The target was an anti-sigma factor antagonist from Geodermatophilaceae: MLFAVARGAVNGLPVLRVRGELDLSTVPLLAAYVDDALAPGPRSLVIDLTDTAFLDSSGARHLVHTAKRAAEAGTALQVVCPRGNVPVRLIIDLLELQRLVPVVESATLTDGEVGS

The starting design was an 88-residue minibinder: GREELERMREEVARNPNPSLEDILELLRVALEYEDPDLLEDYFDDKLHLAARLGPDGETVIVTAEVYFDGGSVVRLVYEVPRSYAERR

Modelled complex:
Amino acid sequence: MLFAVARGAVNGLPVLRVRGELDLSTVPLLAAYVDDALAPGPRSLVIDLTDTAFLDSSGARHLVHTAKRAAEAGTALQVVCPRGNVPVRLIIDLLELQRLVPVVESATLTDGEVGS
Amino acid sequence: GREELERMREEVARNPNPSLEDILELLRVALEYEDPDLLEDYFDDKLHLAARLGPDGETVIVTAEVYFDGGSVVRLVYEVPRSYAERR
Repeated sequence: MLFAVARGAVNGLPVLRVRGELDLSTVPLLAAYVDDALAPGPRSLVIDLTDTAFLDSSGARHLVHTAKRAAEAGTALQVVCPRGNVPVRLIIDLLELQRLVPVVESATLTDGEVGS
Repeated sequence: GREELERMREEVARNPNPSLEDILELLRVALEYEDPDLLEDYFDDKLHLAARLGPDGETVIVTAEVYFDGGSVVRLVYEVPRSYAERR
């Protein structure tokens, strides 16, 4: 299965869209994209798991560490995981990841739901 | 704090068949710890948790793998109702 990260933006906020499996073997690849996204000093960064096929405990731990690193650089990191991505959402819910990293169901553009 | 996390680690390490909640609780506490490097090498190398939806969509199959010195692996498989995750 091909792991990939795509760069994008929603309402001018940088977004990294993750495909494939986010686990111990692939987290270094995501980290490189995060480092690039953090370099200009954005106020926020979204990691979008809409098309992510799999998330395990190693991937989840890395998301928390990545959010802490981003905050130290002045960037608020958020995770998007829609209800329809059930396998990934199960790990998020079992580990209660939302207690440590903001998790939202969508990055909507129109109704004042952009982070905050 | 730190003392509680160390006690929890010792209890899990002594238990040959930890329950799903033992594993989840340890992982949740570790995720909240300000300096998770203390546990990172141990649990990234020693403990793995994954979940997937069961065949009919009404259950969750949770797999935990516990790795021991010498390369042996204990695979623990838990089948729980889908609502278990949703109620948290």

The site on the target combined a hydrophobic helical patch (Leu90, Ile91, Leu94, Leu95), a loop carrying Phe54 and Asp56, and a more polar helix presenting Ser57, Ser58, Arg61, His65 and Lys68. All structures and changes in binding described here were computed, not measured.

The first mutant changed His48 to Arg and Ala50 to Val in the binder's first strand. His48 had hydrogen-bonded to target Asp56, and Ala50 had rested against target Phe54 and Asp56. Computed binding went up, making this the baseline. Arg48 formed a salt bridge with Asp56, while Val50 stayed on Phe54. Either charge pairing or the larger hydrophobic side chain could have helped.

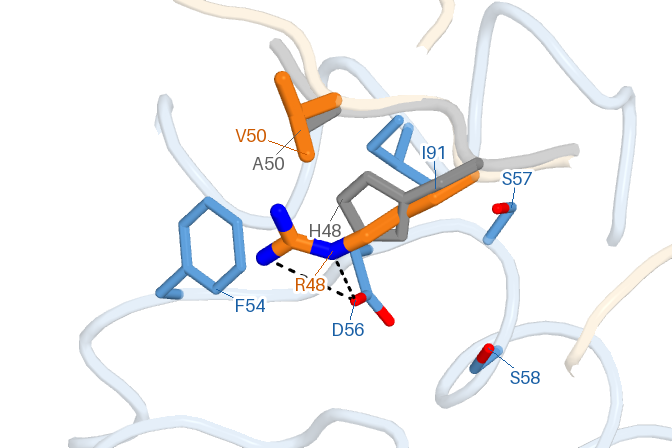
His48 to Arg and Ala50 to Val near target Phe54 and Asp56, with old side chains gray, new ones orange and target residues blue. Dashes in these pictures mark polar contacts in a single prediction; the text goes by what most predictions agree on, which may be fewer bonds.

Binder Arg82, which grazed target Val86 from the third helix, was changed to Tyr. Computed binding held level, and the baseline stayed. The ring reached target Leu90, a contact that apparently added little.

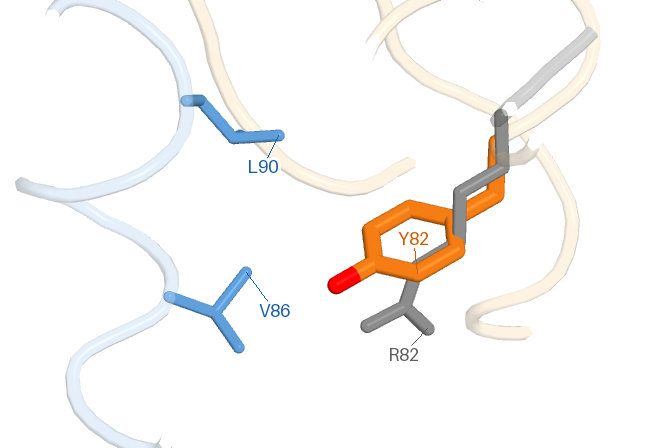
Arg82 to Tyr beside target Val86 and Leu90.

Phe43 to Thr was paired with Ala85 to Met. In a binder loop, Phe43 had touched target Ser57 and Arg61, with a backbone hydrogen bond to Ser58; Ala85, in the third helix, had touched target Leu94. With computed binding about the same, neither was kept. Thr43 had no lasting contact, while Met85 spanned target Leu90 and Leu94, so a loss and a gain may have cancelled.

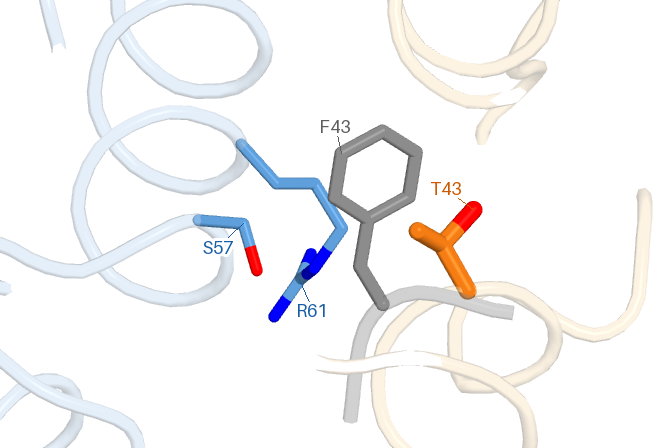
Phe43 to Thr beside target Ser57 and Arg61.

The next mutant combined Leu31 to Val, Phe43 to Asn, Asp44 to Thr and Tyr84 to Trp. Binder Leu31 had touched target Arg61, Val64 and Leu95, and Tyr84 target Leu94. Beside Phe43, binder Asp44 had hydrogen-bonded to target Ser58 and paired with Arg61. Computed binding went down sharply, and no reliable binding arrangement emerged. Losing the Asp44 charge was one plausible cause among several.

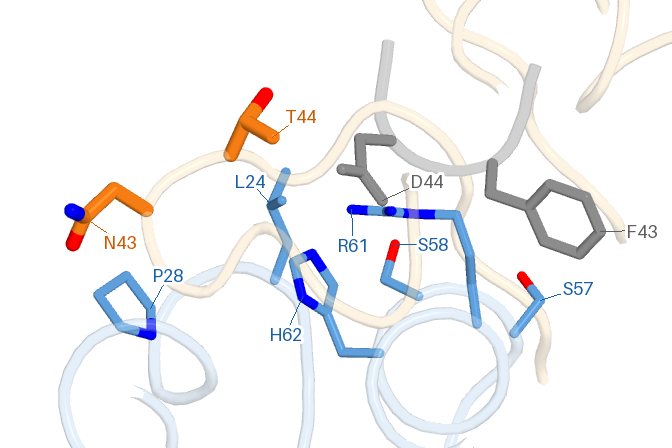
Asp44 to Thr and Phe43 to Asn, overlaid on the earlier pose near target Ser58 and Arg61.

Leu27 to Ile, Pro36 to Asn, Asp44 to His and Leu49 to Met came together. Besides the Asp44 contacts, these involved binder Leu27 on target Leu95, Pro36 on target His65, and the Leu49 backbone bonded to target Ser57. Computed binding went down. Met49 reached the hydrophobic patch and Ile27 kept Leu95, but Asn36 loosened and His44 lost the bonds to Ser58 and Arg61, perhaps outweighing the added packing.

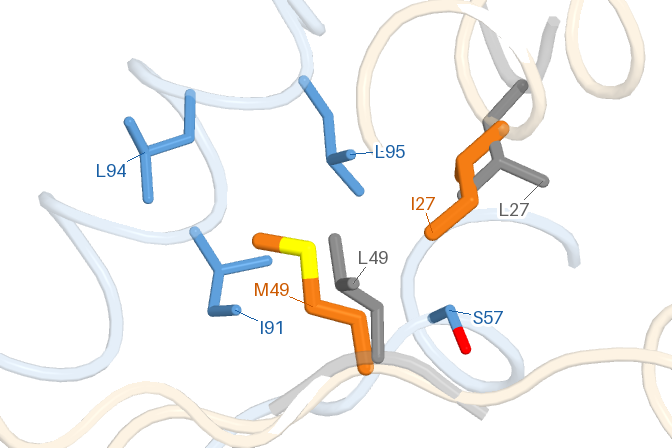
Leu49 to Met and Leu27 to Ile near target Ser57, Ile91 and Leu95.

In the binder's second helix, Leu31 to Trp enlarged a residue lying against target Arg61, Val64 and Leu95. This sent computed binding down. The indole touched more of the target, including Ala60 and Leu100, but a backbone hydrogen bond to target Lys68 disappeared, as did binder Arg28's hold on target Leu94 and Leu95. Its bulk probably disturbed how the helix sat.

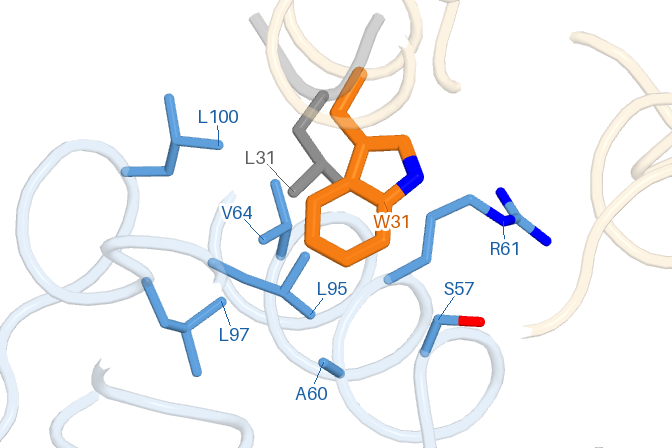
Leu31 to Trp among target Ala60, Arg61, Val64 and Leu100.

One turn earlier, binder Leu27, which touched target Leu95, was changed to Phe. Computed binding rose, and the mutant became the baseline. The ring reached both Ser57 and Leu95 on the target, and binder Leu49 gained contact with target Ile91 and Leu95. A flat aromatic side chain likely filled the space between these target helices better.

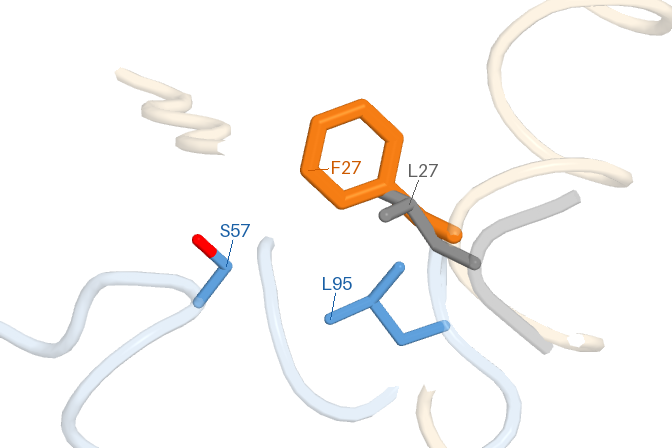
Leu27 to Phe with target Ser57 and Leu95.

Another mutant carried Arg9 to Met, Phe43 to Ile, Glu58 to Asp and Gly70 to Asp. Of these binder residues, only Phe43 had steadily touched the target, at Ser57 and Arg61. Computed binding went up, and all four entered the baseline. Ile43 kept those contacts, and binder Glu34 gained a salt bridge to target Arg61, although binder Arg48 lost its own to Asp56. The loop may have settled better, but no single mutation could be credited.

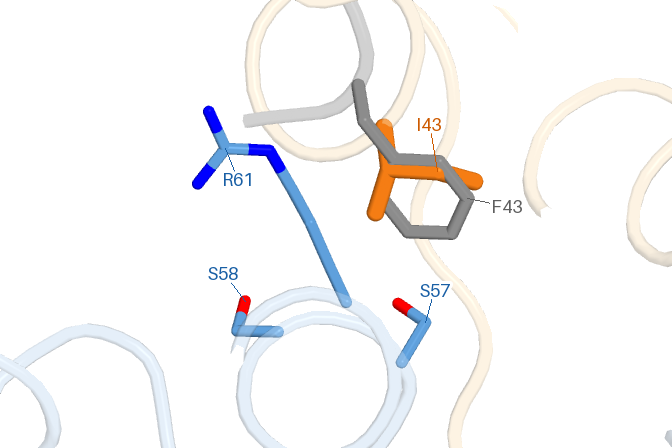
Phe43 to Ile beside target Ser57, Ser58 and Arg61.

Asp44 to Phe was tried with Val60 to Leu. Binder Asp44 had engaged target Leu24, Ser58 and Arg61, while Val60, in the second strand, lay on target Leu90. A large drop in computed binding followed. Leu60 kept its partner, and Phe44 lay against target Ser57, Ala60 and Arg61, where packing probably could not replace the carboxylate's hydrogen bond and salt bridge.

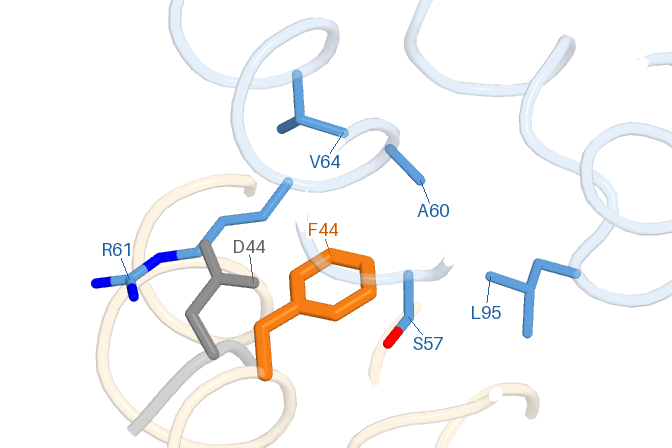
Asp44 to Phe near target Ser57, Ala60 and Arg61, with the old binder overlaid on the new pose.

Binder Leu24, resting on target Leu94 from the second helix, was changed to Lys. Computed binding fell. Lys24 still touched Leu94, but nearby binder Arg28 lost its hydrogen bond to that residue's backbone and its salt bridge with target Glu96. A positive charge seemed ill suited to a spot between a leucine and an arginine.

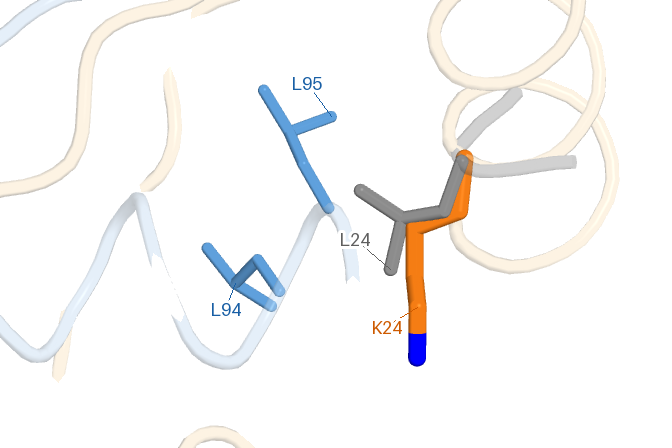
Leu24 to Lys beside target Leu94 and Leu95.

Ile43 to Ser and Leu49 to Tyr altered the binder's contacts with target Ser57 and Arg61 and with target Ile91 and Leu95, respectively. Computed binding went far down, and the binder could not be placed with confidence. Since a small polar residue had earlier been tolerated at position 43, suspicion fell more on the bulky tyrosine.

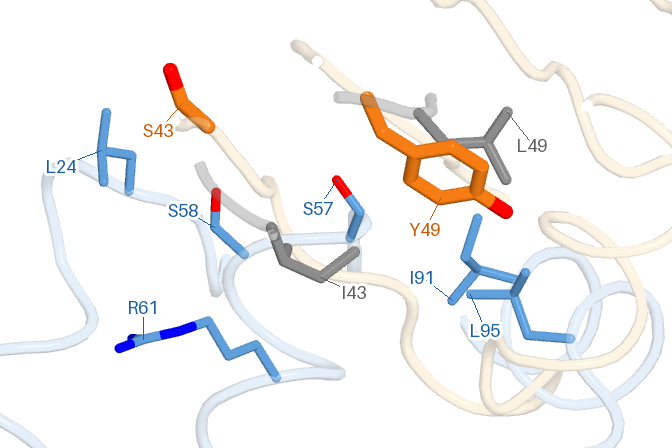
Leu49 to Tyr and Ile43 to Ser, overlaid on the earlier pose near target Ser57, Arg61, Ile91 and Leu95.

Arg28 to Ile, Glu34 to Asn, Arg52 to Ile and Ala85 to Asn were made together. Binder Arg28 and Glu34 had formed salt bridges with target Glu96 and Arg61, while Arg52 touched target Phe54 and Ala85 target Leu94. The fall in computed binding was steep, leaving no trustworthy model of the complex. Removing both charge pairs may have been responsible.

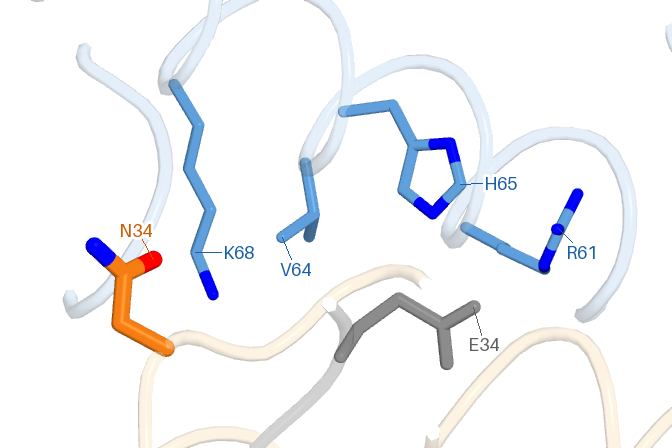
Glu34 to Asn, overlaid on the earlier pose near target Arg61, His65 and Lys68.

The next mutant held Leu24 to Pro, Pro36 to Ser, Asp37 to Asn and Leu47 to Lys. Binder Leu24 had touched target Leu94, and Pro36 target His65 and Lys68; Asp37 sat near the like charge of target Glu72, and Leu47 brushed target Ser57. Computed binding dropped heavily, and the binder's position became uncertain. Proline may have disrupted the second helix, masking any relief of charge repulsion.

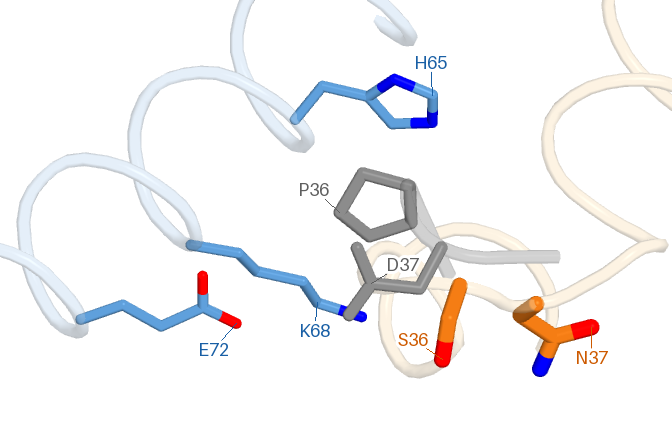
Pro36 to Ser and Asp37 to Asn, overlaid on the earlier pose near target His65, Lys68 and Glu72.

Leu24 to Phe and Arg52 to Leu replaced binder residues lying on target Leu94 and Phe54, respectively. Computed binding went down. Both kept their partners and binder Arg48 regained its salt bridge, but binder Glu34 lost its bonds to target Arg61 and His65. The local contacts did not explain the decline.

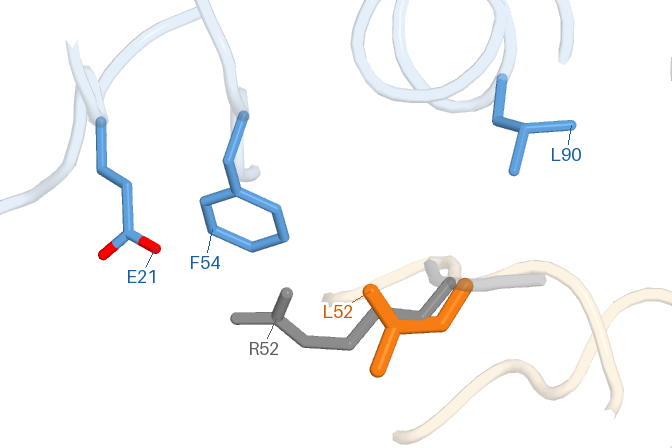
Arg52 to Leu near target Glu21, Phe54 and Leu90.

In the binder's first strand, Leu49 to Pro accompanied Leu53 to Ile. Leu49 had bonded backbone to backbone with target Ser57, and Leu53 had covered target Val86 and Leu90. Computed binding plunged, with no dependable structure to inspect. Proline lacks an amide hydrogen and fits strands poorly, so it likely broke the pairing with Ser57.

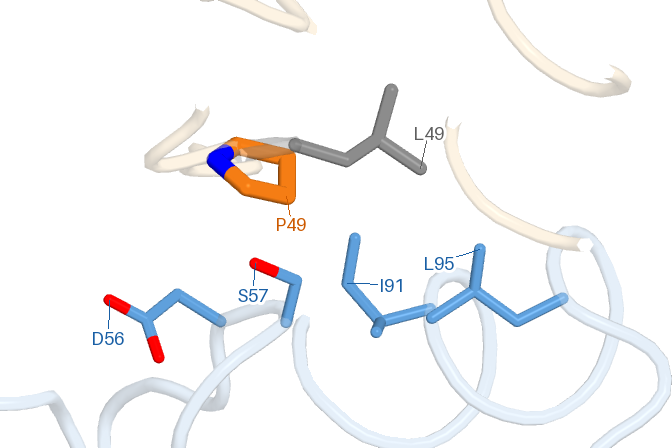
Leu49 to Pro, overlaid on the earlier pose near target Ser57, Ile91 and Leu95.

Phe27 to Ile and Val50 to Ser changed binder residues that touched target Ser57 and Phe54, respectively. Computed binding went down a long way. The binder shifted, with Ile27 on target Leu95, Ser50 on target Phe54 and Asp56, and binder Arg28 losing its bond to target Leu94. Losing the ring, the strand-favoring valine or both may have unseated it.

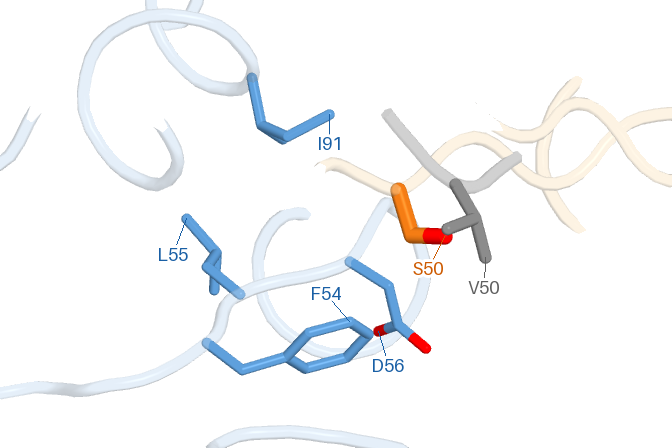
Val50 to Ser beside target Phe54 and Asp56.

Phe27 to Asn, Glu32 to Leu, Ile43 to Arg and Arg82 to Glu were combined. Binder Phe27 had touched target Ser57, Glu32 target Lys68 and Leu100, Ile43 target Ser57 and Arg61, and Arg82 target Val86. Computed binding declined. Leu32 kept Leu100 but lost the backbone hydrogen bond to Lys68, and the other new residues made little or no contact, suggesting a general loss of packing.

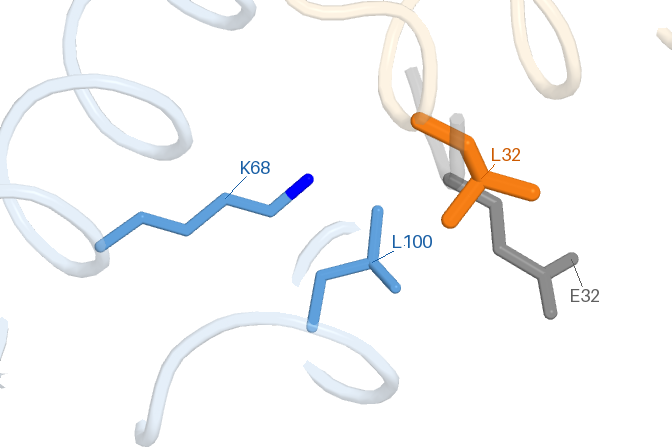
Glu32 to Leu beside target Lys68 and Leu100.

The best design carried Arg9 to Met, Leu27 to Phe, Phe43 to Ile, His48 to Arg, Ala50 to Val, Glu58 to Asp and Gly70 to Asp. Its computed binding was far above that of the start, and its interface was predicted with confidence.

Its sequence was: GREELERMMEEVARNPNPSLEDILELFRVALEYEDPDLLEDYIDDKLRLVARLGPDGDTVIVTAEVYFDDGSVVRLVYEVPRSYAERR

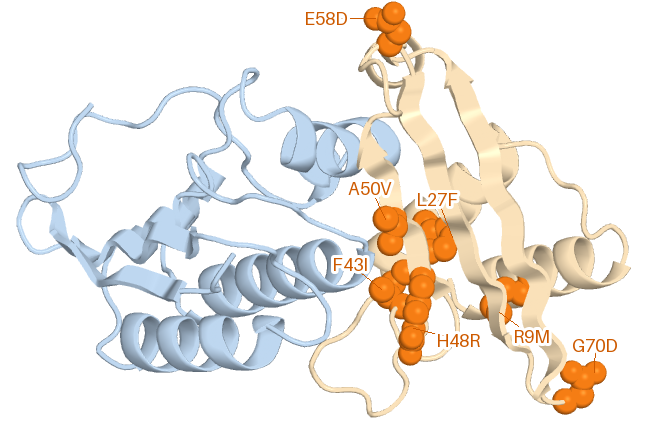
The final complex, with the target pale blue, the binder pale orange and side chains that differ from the start as orange spheres.

Overall, the predictions favored hydrophobic cover for the target's patch from Leu90 to Leu95, supplied by binder Leu24, Leu49, Leu53, Val60, Tyr84 and Ala85, with the Leu49 backbone bonded to target Ser57. Phe at binder position 27 was the only gain isolated by a single mutation. Medium-sized hydrophobic residues suited binder positions 31, 43 and 50. Around this core, the predictions favored acidic binder residues at 34, 41 and 44 facing target Arg61, and Arg28 facing target Glu96, although 41 was never varied and the others changed only alongside further mutations. They disfavored Trp at binder position 31 and Lys at 24 and, less directly, proline at 24 or 49, Tyr at 49, and giving up Asp44 for extra packing.